# Designing a minibinder for an SPFH domain/Band 7 family protein

The target is an SPFH domain/Band 7 family protein from Pseudomonadota.

Target sequence: MRLSDETRYPHPVLGPLTNDYTVGEFSVSFSVSENVGTSALTLIHEITLTEPSLLELVKSGKATVGCIVVCRDTYYNQLHKLSFENGSTDFQAGSLLNRVTLRPVIWLNDEKAELTSEFIHPEFGSSITVTQGDIIAIDMEYVITVGKAKLATMESIFELTKVPNMEEGKVEIDLECERIAILLGPKTFEAINLLRGQSMHQSVMLSAVYLPAVMEVLDQLRSNAGTYADRRWYTPFIAKCDLKGITLNENTPLLQGGQALLNNPVAKLEQLMEGDSKNGD

Starting minibinder: MTLKEFKERLLEISDDPDSVKVEVFKTKRGNYFVVFSYYYDGLQHVKGTKYDKEKDEVDTSKILNN

Predicted starting complex, target first:
């Protein structure tokens, strides 16, 4: 089921798309967590509902908040109940891919109810009857991107690996694993791991550790385009290249490409000179 | 906050500035809303908020991030 922004209802509907209520808001905010190893997806939600009569219907269990989730590429089309006021919904790996639309709604559970609120526009008259399954609130349609090709940061493609007998300051890259392994000596690993995990400046990590690693990967891929195609890291890395307009061939510019893939971390080094953002402002 | 300032703030805080999307919608009844998405701390965030086109003000009261 997919509801259009143009849909008209014979009863008042709360939401950003209508003026049926003079006061009140219904909207849902989403955060999307994707497990890179399994491709399982979790949709985390927060509901805003401020119209008192609809809030009472939801809290009393007479109406349900949900989300219509549509994925054209997988033929997914399901209405999910959302716990009030926040919660999460898990999706099996492969059930959602690429472009997914999310449409929050509220519908009536009871067979029949009367909508009574001082905030309903007077044009609806003094008594409005709604029946089971009627949409009584609707939000905007949101779009998310899902899949192995979509990653939040290059750190989700890479892992730092401590190698007990490796020379300190030496850095090696292993492309054969599920993630690209950045191999480090024990002391170097601990120093880099502390920089990553504490009040550290990401620009230093990106410039000193990840940029050389990305350049090495670009170099390998521009020479051997298909060699690593079955590695788990390959699809999300190529997707990032595509997003940044980086074509993999013998002429791929390694340094410029690496900077672009990491969002030009050299430009962010000046943040180290402007003061520490962790000073609790 | 103006729409321009709002976009610039999202670009500043996002771990991946290229993931930032900001779209303005005008409803048939003349209301404006901003739908936006950005990546931060391993998550893709997707939200909507009211926009006063005449004053160029985005409602940040519920969606400010730190």
């Amino acid at each position: 089921m997919r509801l259009s922004d143009e849909t008209r209802y014979p009863h008042p509907v709360l939401g950003p798309l209508t003026n049926d209520y003079t006061v009140g808001e219904f909207s849902v905010s989403f955060s999307v967590s994707e497990n890179v190893g399994t491709s399982a997806l979790t949709l985390i939600h927060e509901i805003t509902l401020t119209e008192p009569s609809l809030l009472e219907l939801v809290k009393s269990g007479k109406a349900t908040v949900g989300c219509i989730v549509v994925c054209r590429d997988t033929y997914y089309n399901q209405l999910h109940k959302l716990s009030f006021e926040n919660g999460s919904t898990d999706f099996q790996a492969g059930s959602l891919l690429n472009r997914v639309t999310l449409r929050p709604v509220i519908w009536l559970n009871d067979e029949k109810a009367e909508l009574t609120s001082e905030f309903i526009h007077p044009e609806f008259g003094s008594s409005i009857t709604v029946t089971q399954g009627d949409i009584i609130a609707i939000d905007m349609e949101y779009v998310i991107t899902v899949g192995k090709a979509k990653l939040a940061t290059m750190e989700s493609i890479f892992e730092l690996t401590k190698v007990p007998n490796m020379e300190e300051g030496k850095v090696e890259i292993d492309l054969e694993c599920e993630r690209i392994a950045i191999l480090l000596g024990p002391k170097t690993f601990e120093a880099i791991n502390l920089l990553r995990g504490q009040s550290m400046h990401q620009s230093v990590m990106l410039s000193a550790v990840y940029l050389p690693a990305v350049m090495e990967v670009l170099d390998q891929l521009r020479s051997n385009a298909g060699t690593y195609a079955d590695r788990r890291w390959y699809t999300p890395f190529i997707a990032k290249c595509d997003l940044k307009g980086i074509t993999l061939n013998e002429n791929t510019p390694l340094l410029q490409g690496g900077q672009a893939l990491l969002n030009n971390p050299v430009a962010k080094l000046e943040q180290l000179m402007e003061g520490d953002s962790k000073n609790g402002d | 906050m103006t729409l321009k300032e709002f976009k610039e703030r999202l670009l500043e805080i996002s771990d991946d500035p290229d993931s930032v999307k900001v779209e303005v919608f005008k409803t048939k009844r003349g209301n404006y809303f901003v739908v936006f998405s950005y990546y931060y701390d391993g998550l893709q965030h997707v939200k909507g908020t009211k926009y006063d086109k005449e004053k160029d003000e985005v409602d940040t009261s519920k969606i400010l991030n730190n």

All structures and effects on binding described here are computed, and none has been tested by experiment.

## The binder's strands and loops

What happens when Thr27→Ile and Val35→Met are made together? In the binder, Thr27 on the first strand rests against the target's Leu17, and Val35 on the second meets the target's Met140 and Tyr142. The variant is predicted to impair binding relative to its parent, the best design so far. Met35 keeps the same partners, but Ile27 moves to the target's Pro16 and the binder repositions. Extra bulk at either site could be responsible.

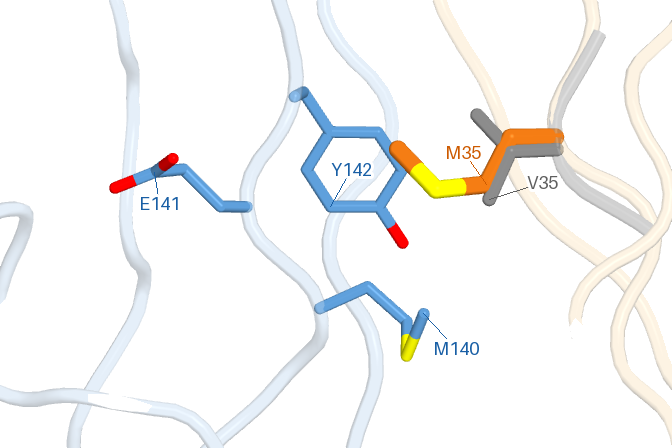
Val35→Met beside the target's Met140 and Tyr142, with the old side chain in gray, the new one in orange and target residues in blue. Here and below, any dashes link polar atoms that lie close in one sampled model; the text goes by what most predictions agree on, which may be fewer bonds.

How does Arg29→Tyr fare alongside Tyr39→Ile? The binder's loop residue Arg29 lies against the target's Asn19, while Tyr39, on the second strand, only grazes the target's Lys150. The prediction is essentially unchanged, so the parent stays. Tyr29 reaches both Thr18 and Asn19 of the target and Ile39 brushes its Thr153, but the binder's Gln44 loses touch with the target's Val32. Small gains and losses may cancel.

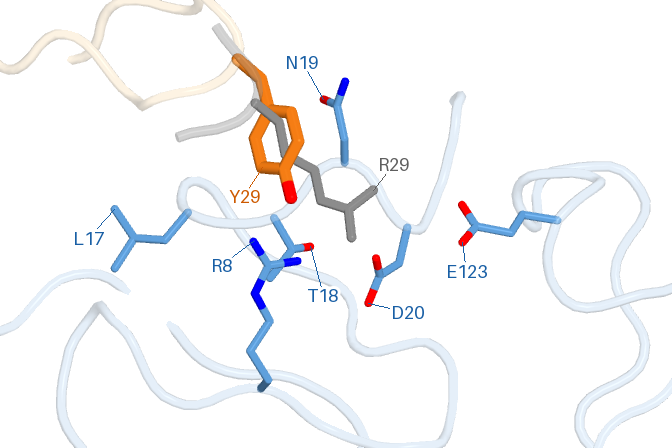
Arg29→Tyr near the target's Thr18, Asn19 and Glu123.

What does Val46→Ile do on the binder's third strand? Val46 forms a backbone hydrogen bond with the target's Phe30 and nestles against its Tyr142 and Ile144. The replacement is computed to be unfavorable. Ile46 preserves these contacts, yet nearby Gln44 loses its side-chain contacts with the target's Val32 and Ile144 and its hydrogen bond to Thr145. The added carbon may crowd a neighbor.

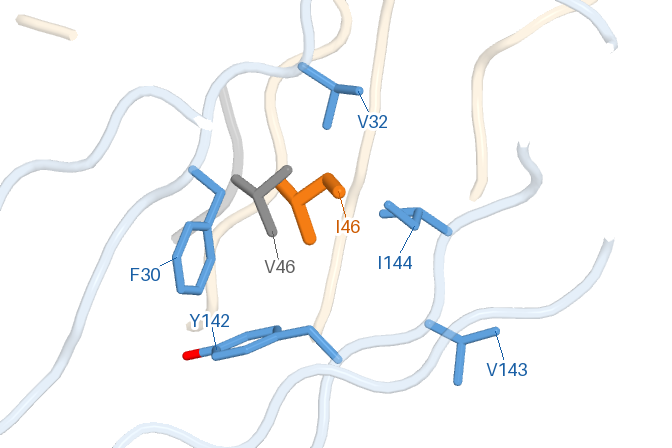
Val46→Ile among the target's Phe30, Tyr142 and Ile144.

What follows from combining Val35→Ser with Lys62→Trp? Val35 covers the target's Met140 and Tyr142, and Lys62, in a binder loop, makes a salt bridge with the target's Glu25. This variant comes out behind in the prediction. Ser35 scarcely reaches Tyr142, Trp62 finds no lasting partner, and the binder sits differently. Losing either nonpolar contact or a charge pair could explain the result.

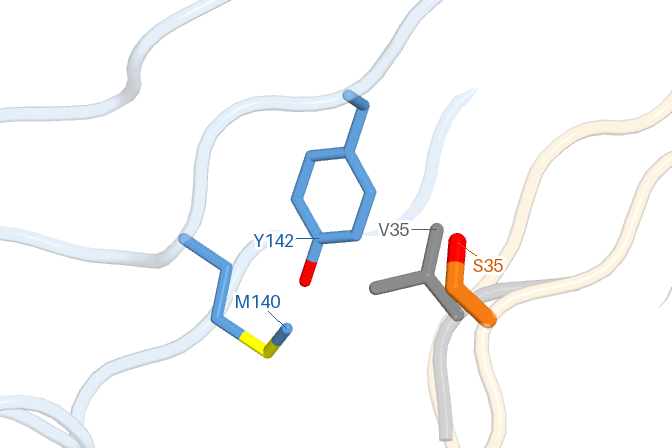
Val35→Ser next to the target's Met140 and Tyr142.

How does the binder respond to Tyr39→Ser alone? Tyr39 has only its faint contact with the target's Lys150. The predicted effect is negative. Ser39 makes no consistent contact with the target, and the binding position changes. So slight a lost contact explains little, and a larger side chain here may instead help support the binder's own sheet.

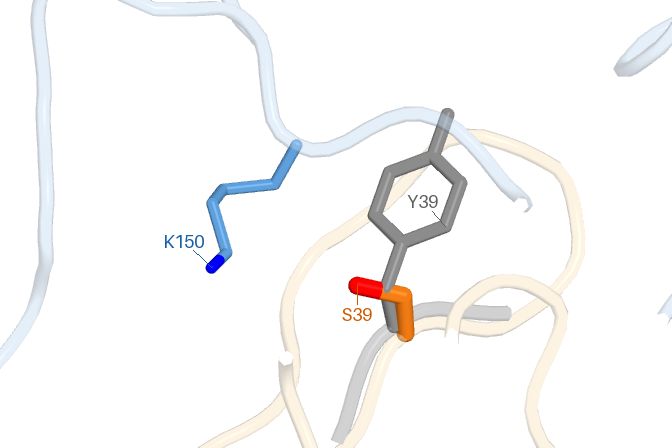
Tyr39→Ser and the target's Lys150, with the parent overlaid on the variant.

What is the effect of Lys28→Arg together with Lys62→His? The binder's loop residue Lys28 sits near the target's Arg8, which is also positive, while Lys62 pairs with the target's Glu25. The combination is predicted to impair binding. Arg28 remains close to that like charge, and His62 no longer engages the target. Histidine is shorter than lysine and mostly uncharged at neutral pH, so the missing salt bridge is a plausible cause, though this pair cannot establish it.

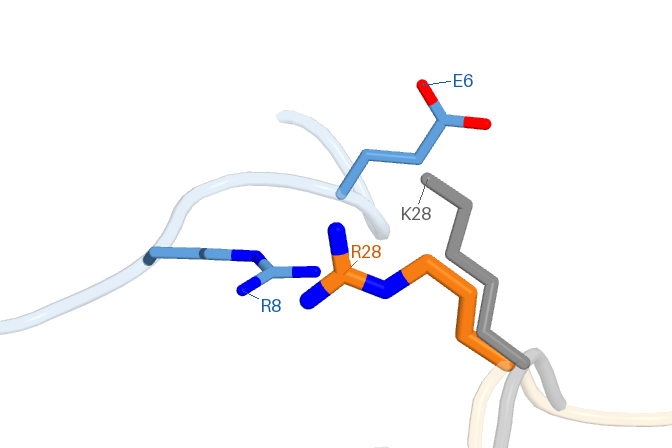
Lys28→Arg near the target's Glu6 and Arg8.

Where do Asp15→Glu and Tyr39→Gln leave the design? Asp15, in a binder loop, hydrogen-bonds through its backbone to the target's Asn263, and Tyr39 skims the target's Lys150. The computed effect is about neutral, and the parent is retained. Glu15 has no persistent partner, Gln39 just reaches the target's Ala149, and as the binder moves, its Gln44 slips off the target's Val32 and Ile144. The contacts do not show why these losses are tolerated.

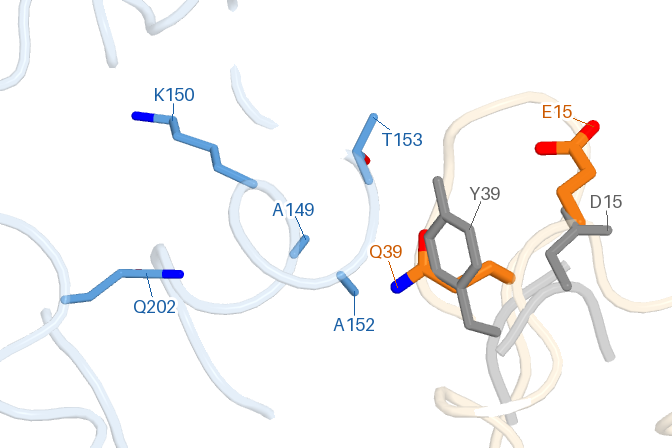
Asp15→Glu and Tyr39→Gln near the target's Ala149, Lys150 and Thr153.

## Binder positions 44 and 33 and their surroundings

What does Gln44→Arg do to the third strand? Gln44 pairs its backbone with the target's Val32, leans against Val32 and Ile144, and hydrogen-bonds to the backbone of Thr145. The replacement is computed to be unfavorable. Arg44 keeps the hydrogen bonds but gives up the nonpolar contacts. A long, charged side chain probably suits this hydrophobic spot poorly.

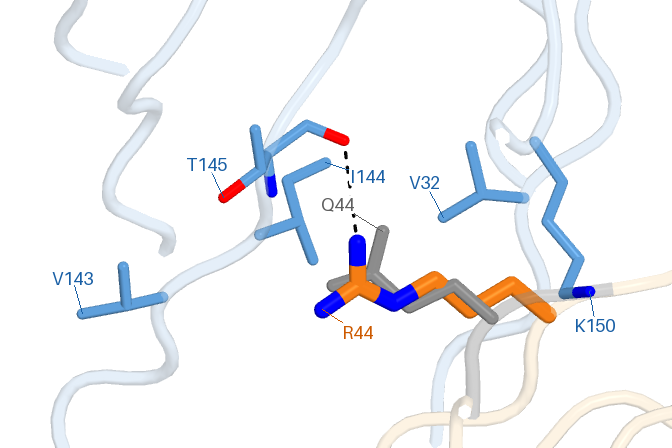
Gln44→Arg beside the target's Val32, Ile144 and Thr145.

How does the pair Phe33→Val and Tyr39→Phe perform? Both lie on the binder's second strand, where Phe33 rests on the target's Pro16 and Tyr39 lightly touches its Lys150. The variant falls behind the parent in the prediction. Neither new residue holds a contact with the target, and the binder resettles with Thr27 and Lys28 against the target's Pro16–Leu17 loop. Valine may be too short to stand in for the ring, although an effect from position 39 cannot be excluded.

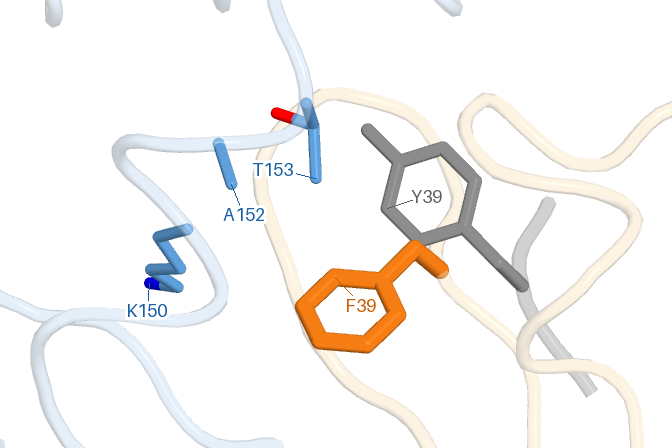
Tyr39→Phe near the target's Lys150, Ala152 and Thr153.

What happens with Gln44→Tyr? The parent's glutamine again contacts the target's Val32 and Ile144 and bonds to the backbones of Val32 and Thr145. This replacement is predicted to improve binding, and the variant becomes the parent. Tyr44 keeps both the backbone pairing and the side-chain contact with Val32, while losing Ile144 and Thr145. The binder's adjacent Leu43 gains contacts with the target's Ser31 and Ile44, so the benefit may come from a snugger fit of the strand as a whole.

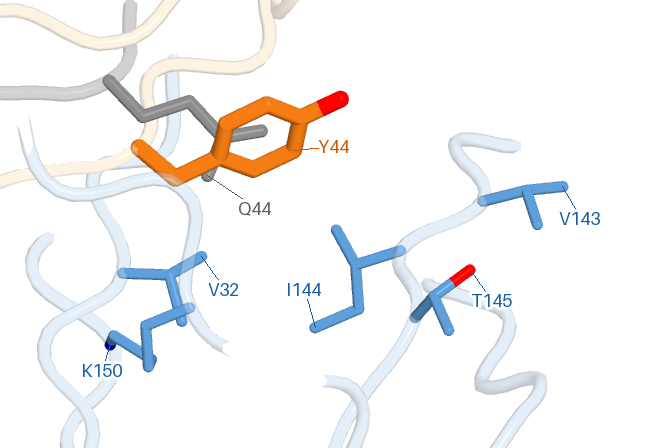
Gln44→Tyr beside the target's Val32, Ile144 and Thr145.

What comes of Phe33→Glu in this parent? Here the binder's Phe33 lies against the target's Leu17 and Met140. The predicted effect is strongly negative. Glu33 makes only glancing contact with the target's Pro16 and Met140, and the binder shifts, rearranging the contacts of its residues 27 to 29. A carboxylate is costly to shield from water and probably cannot replace an aromatic ring on this nonpolar patch.

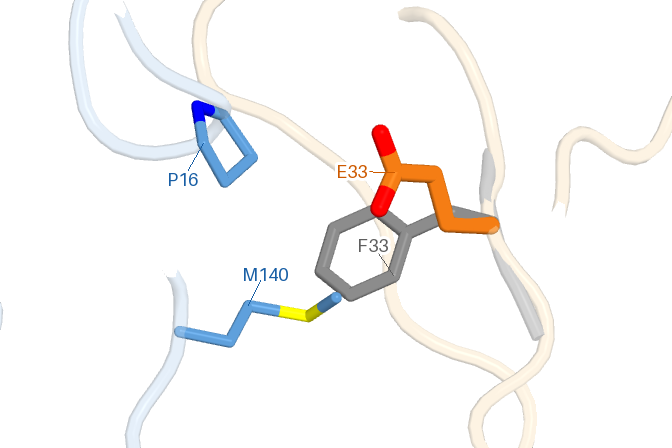
Phe33→Glu near the target's Pro16 and Met140.

## The first and third strands

How does Thr27→Gly affect the complex? Thr27, on the binder's first strand, presses against the target's Leu17. The variant comes out ahead in the prediction and is carried forward, with Tyr44 still in place. Gly27 hardly touches Leu17, but the binder moves so that its Lys28 forms a backbone hydrogen bond with that residue. The binder's Asp18 also gains a salt bridge to the target's Arg196, though its Asp16 nears the like-charged Glu155. Removing the side chain may let the backbones approach, which fits the poorer prediction for the variant carrying Ile27.

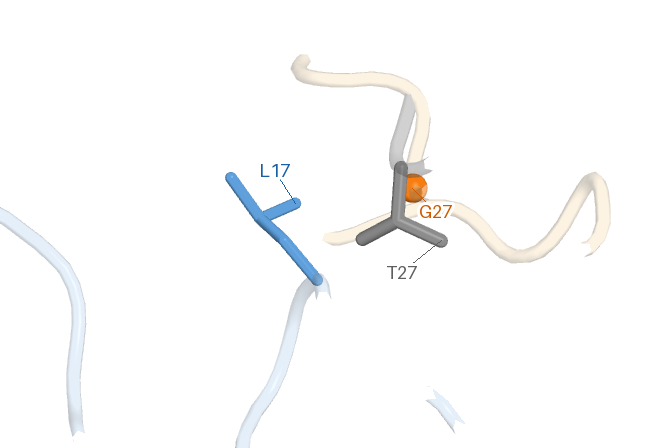
Thr27→Gly beside the target's Leu17.

What does Gly48→Ala bring to the third strand? Gly48 makes only marginal contact with the target's Ser27 and Tyr142. The replacement is computed to be highly unfavorable. Ala48 does meet Tyr142, but the binder is displaced, losing the backbone bond from Lys28 to the target's Leu17 and the salt bridge from Asp18 to its Arg196. The methyl group probably acts as a wedge where there is little room.

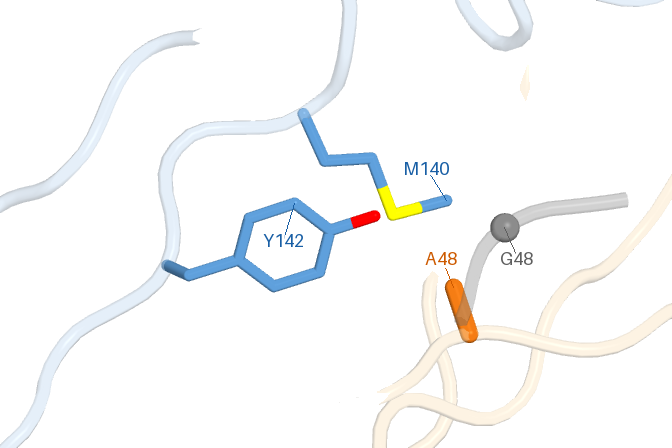
Gly48→Ala near the target's Met140 and Tyr142.

What results from Tyr44→Gln combined with Thr60→Pro? In the current parent, Tyr44 pairs its backbone with the target's Val32 and touches Ile144, while Thr60, in a binder loop, has no regular contact with the target. The predicted effect is positive, making this variant the parent. Gln44 contacts both Val32 and Ile144 and restores the hydrogen bond to Thr145. The binder's Asp15 meets the target's Thr153, its Asp16 leaves the repulsive Glu155, and the Asp18 salt bridge is lost. Pro60 stays off the target but might stiffen its loop. Neither replacement can be credited alone, especially since tyrosine came out ahead of glutamine in the earlier background.

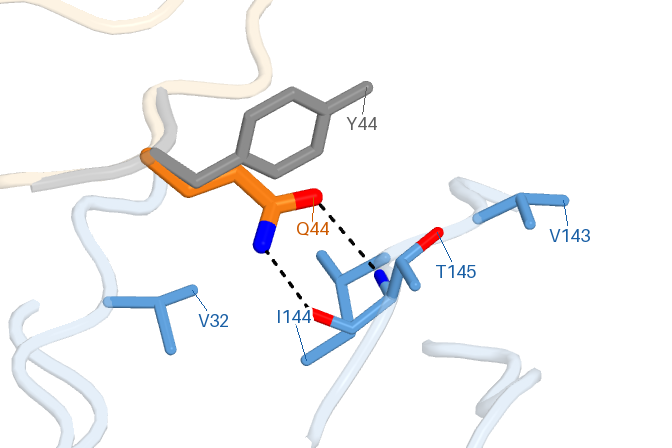
Tyr44→Gln beside the target's Val32, Ile144 and Thr145.

## Charged residues and their neighbors

How does Asp16→Glu compare with the parent? The binder's loop residue Asp16 now forms a salt bridge with the target's Lys150. The prediction shows no clear difference, so aspartate remains. Glu16 touches the target's Thr153 and pairs with its Lys240 instead, apparently trading one lysine for an equally useful one.

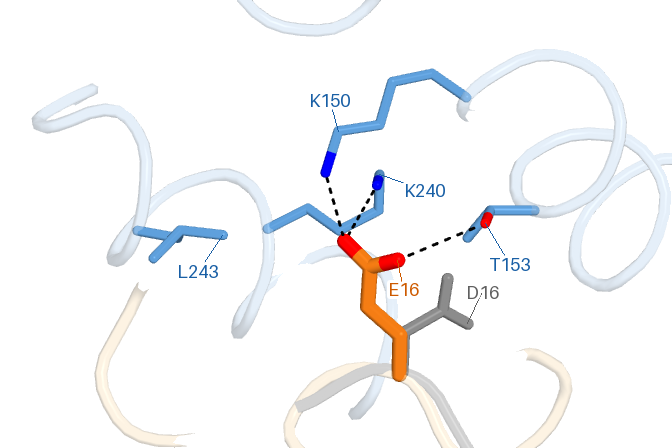
Asp16→Glu among the target's Lys150, Thr153 and Lys240.

What do Leu43→Thr and Lys47→Leu do together? On the binder's third strand, Leu43 lies against the target's Ser33 and Lys47 against its Ser29. The pair is predicted to impair binding severely. Thr43 moves to the target's Ser31, and Leu47 still touches Ser29. These modest changes do not account for so large a drop, and either replacement could be its source.

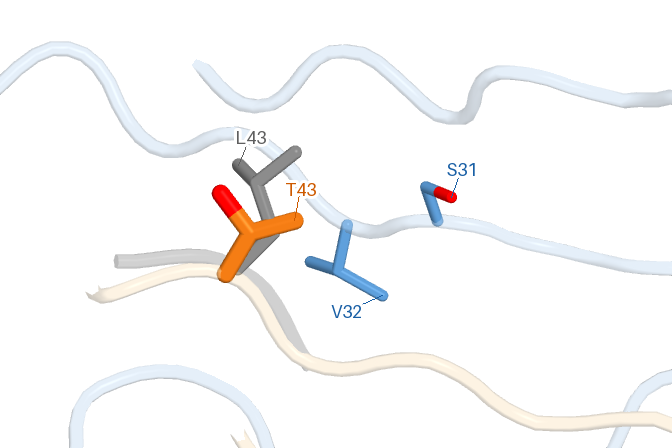
Leu43→Thr near the target's Ser31 and Val32.

What does Lys62→His do by itself? In this parent, the binder's Lys62 makes a salt bridge with the target's Glu25 and a hydrogen bond with its Ser27. The variant comes out behind in the prediction. His62 keeps neither interaction, suggesting that lysine's reach and charge matter and that their loss also contributed in the earlier variants with Trp62 or His62.

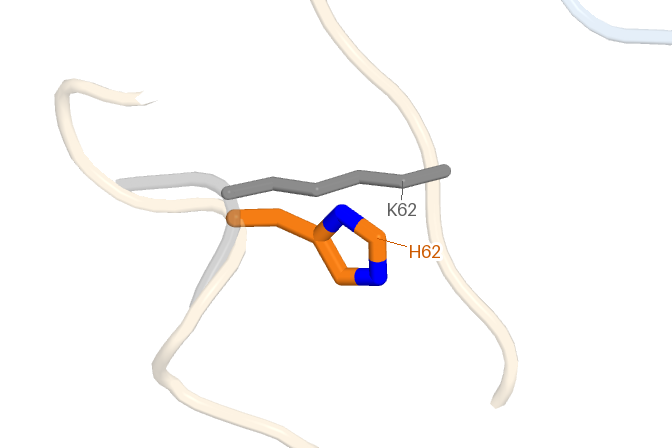
Lys62→His, with no target residue close enough to be drawn.

## What the target wants from a binder

The best design overall carries Thr27→Gly and Thr60→Pro, with position 44 back at glutamine. It is predicted to bind far better than the starting design, and its interface is modeled with confidence.

Final minibinder: MTLKEFKERLLEISDDPDSVKVEVFKGKRGNYFVVFSYYYDGLQHVKGTKYDKEKDEVDPSKILNN

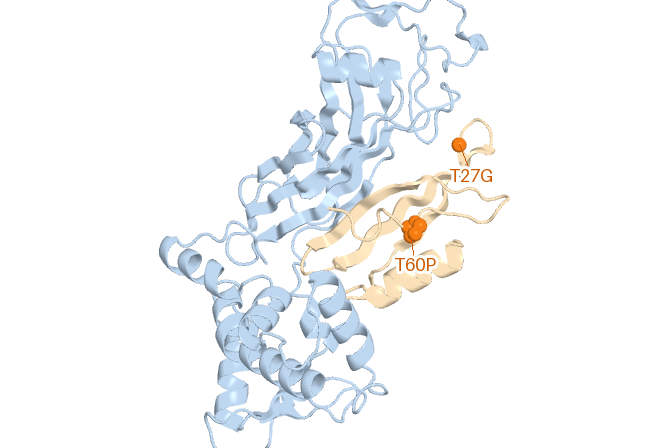
The final complex, with the target in pale blue, the binder in pale orange and side chains that differ from the start as orange spheres.

The predictions favor a binder whose third strand extends the target's sheet, with positions 44 and 46 pairing with the backbones of the target's Val32 and Phe30. Position 46 prefers valine to isoleucine. Position 44 accepts glutamine or tyrosine, depending on the background, but arginine is disfavored. Leu43 and Lys47 are best kept, since replacing them together carries a large predicted cost.

The target's Pro16, Met140 and Tyr142 appear to call for nonpolar partners, supplied by the binder's Phe25, Phe33 and Val35, and an acid at position 33 is especially unfavorable. Glycine is favored at binder positions 27 and 48, where close approach seems to matter more than added contact.

Around this core, the modeled binder matches the target's charges: Lys62 with Glu25, Arg29 with Glu123, Asp41 with Lys244, and either acidic residue at position 16 with a nearby lysine. The predictions argue against bulk at the glycine sites, charge on the nonpolar patches, serine at position 39 and giving up the lysine at position 62.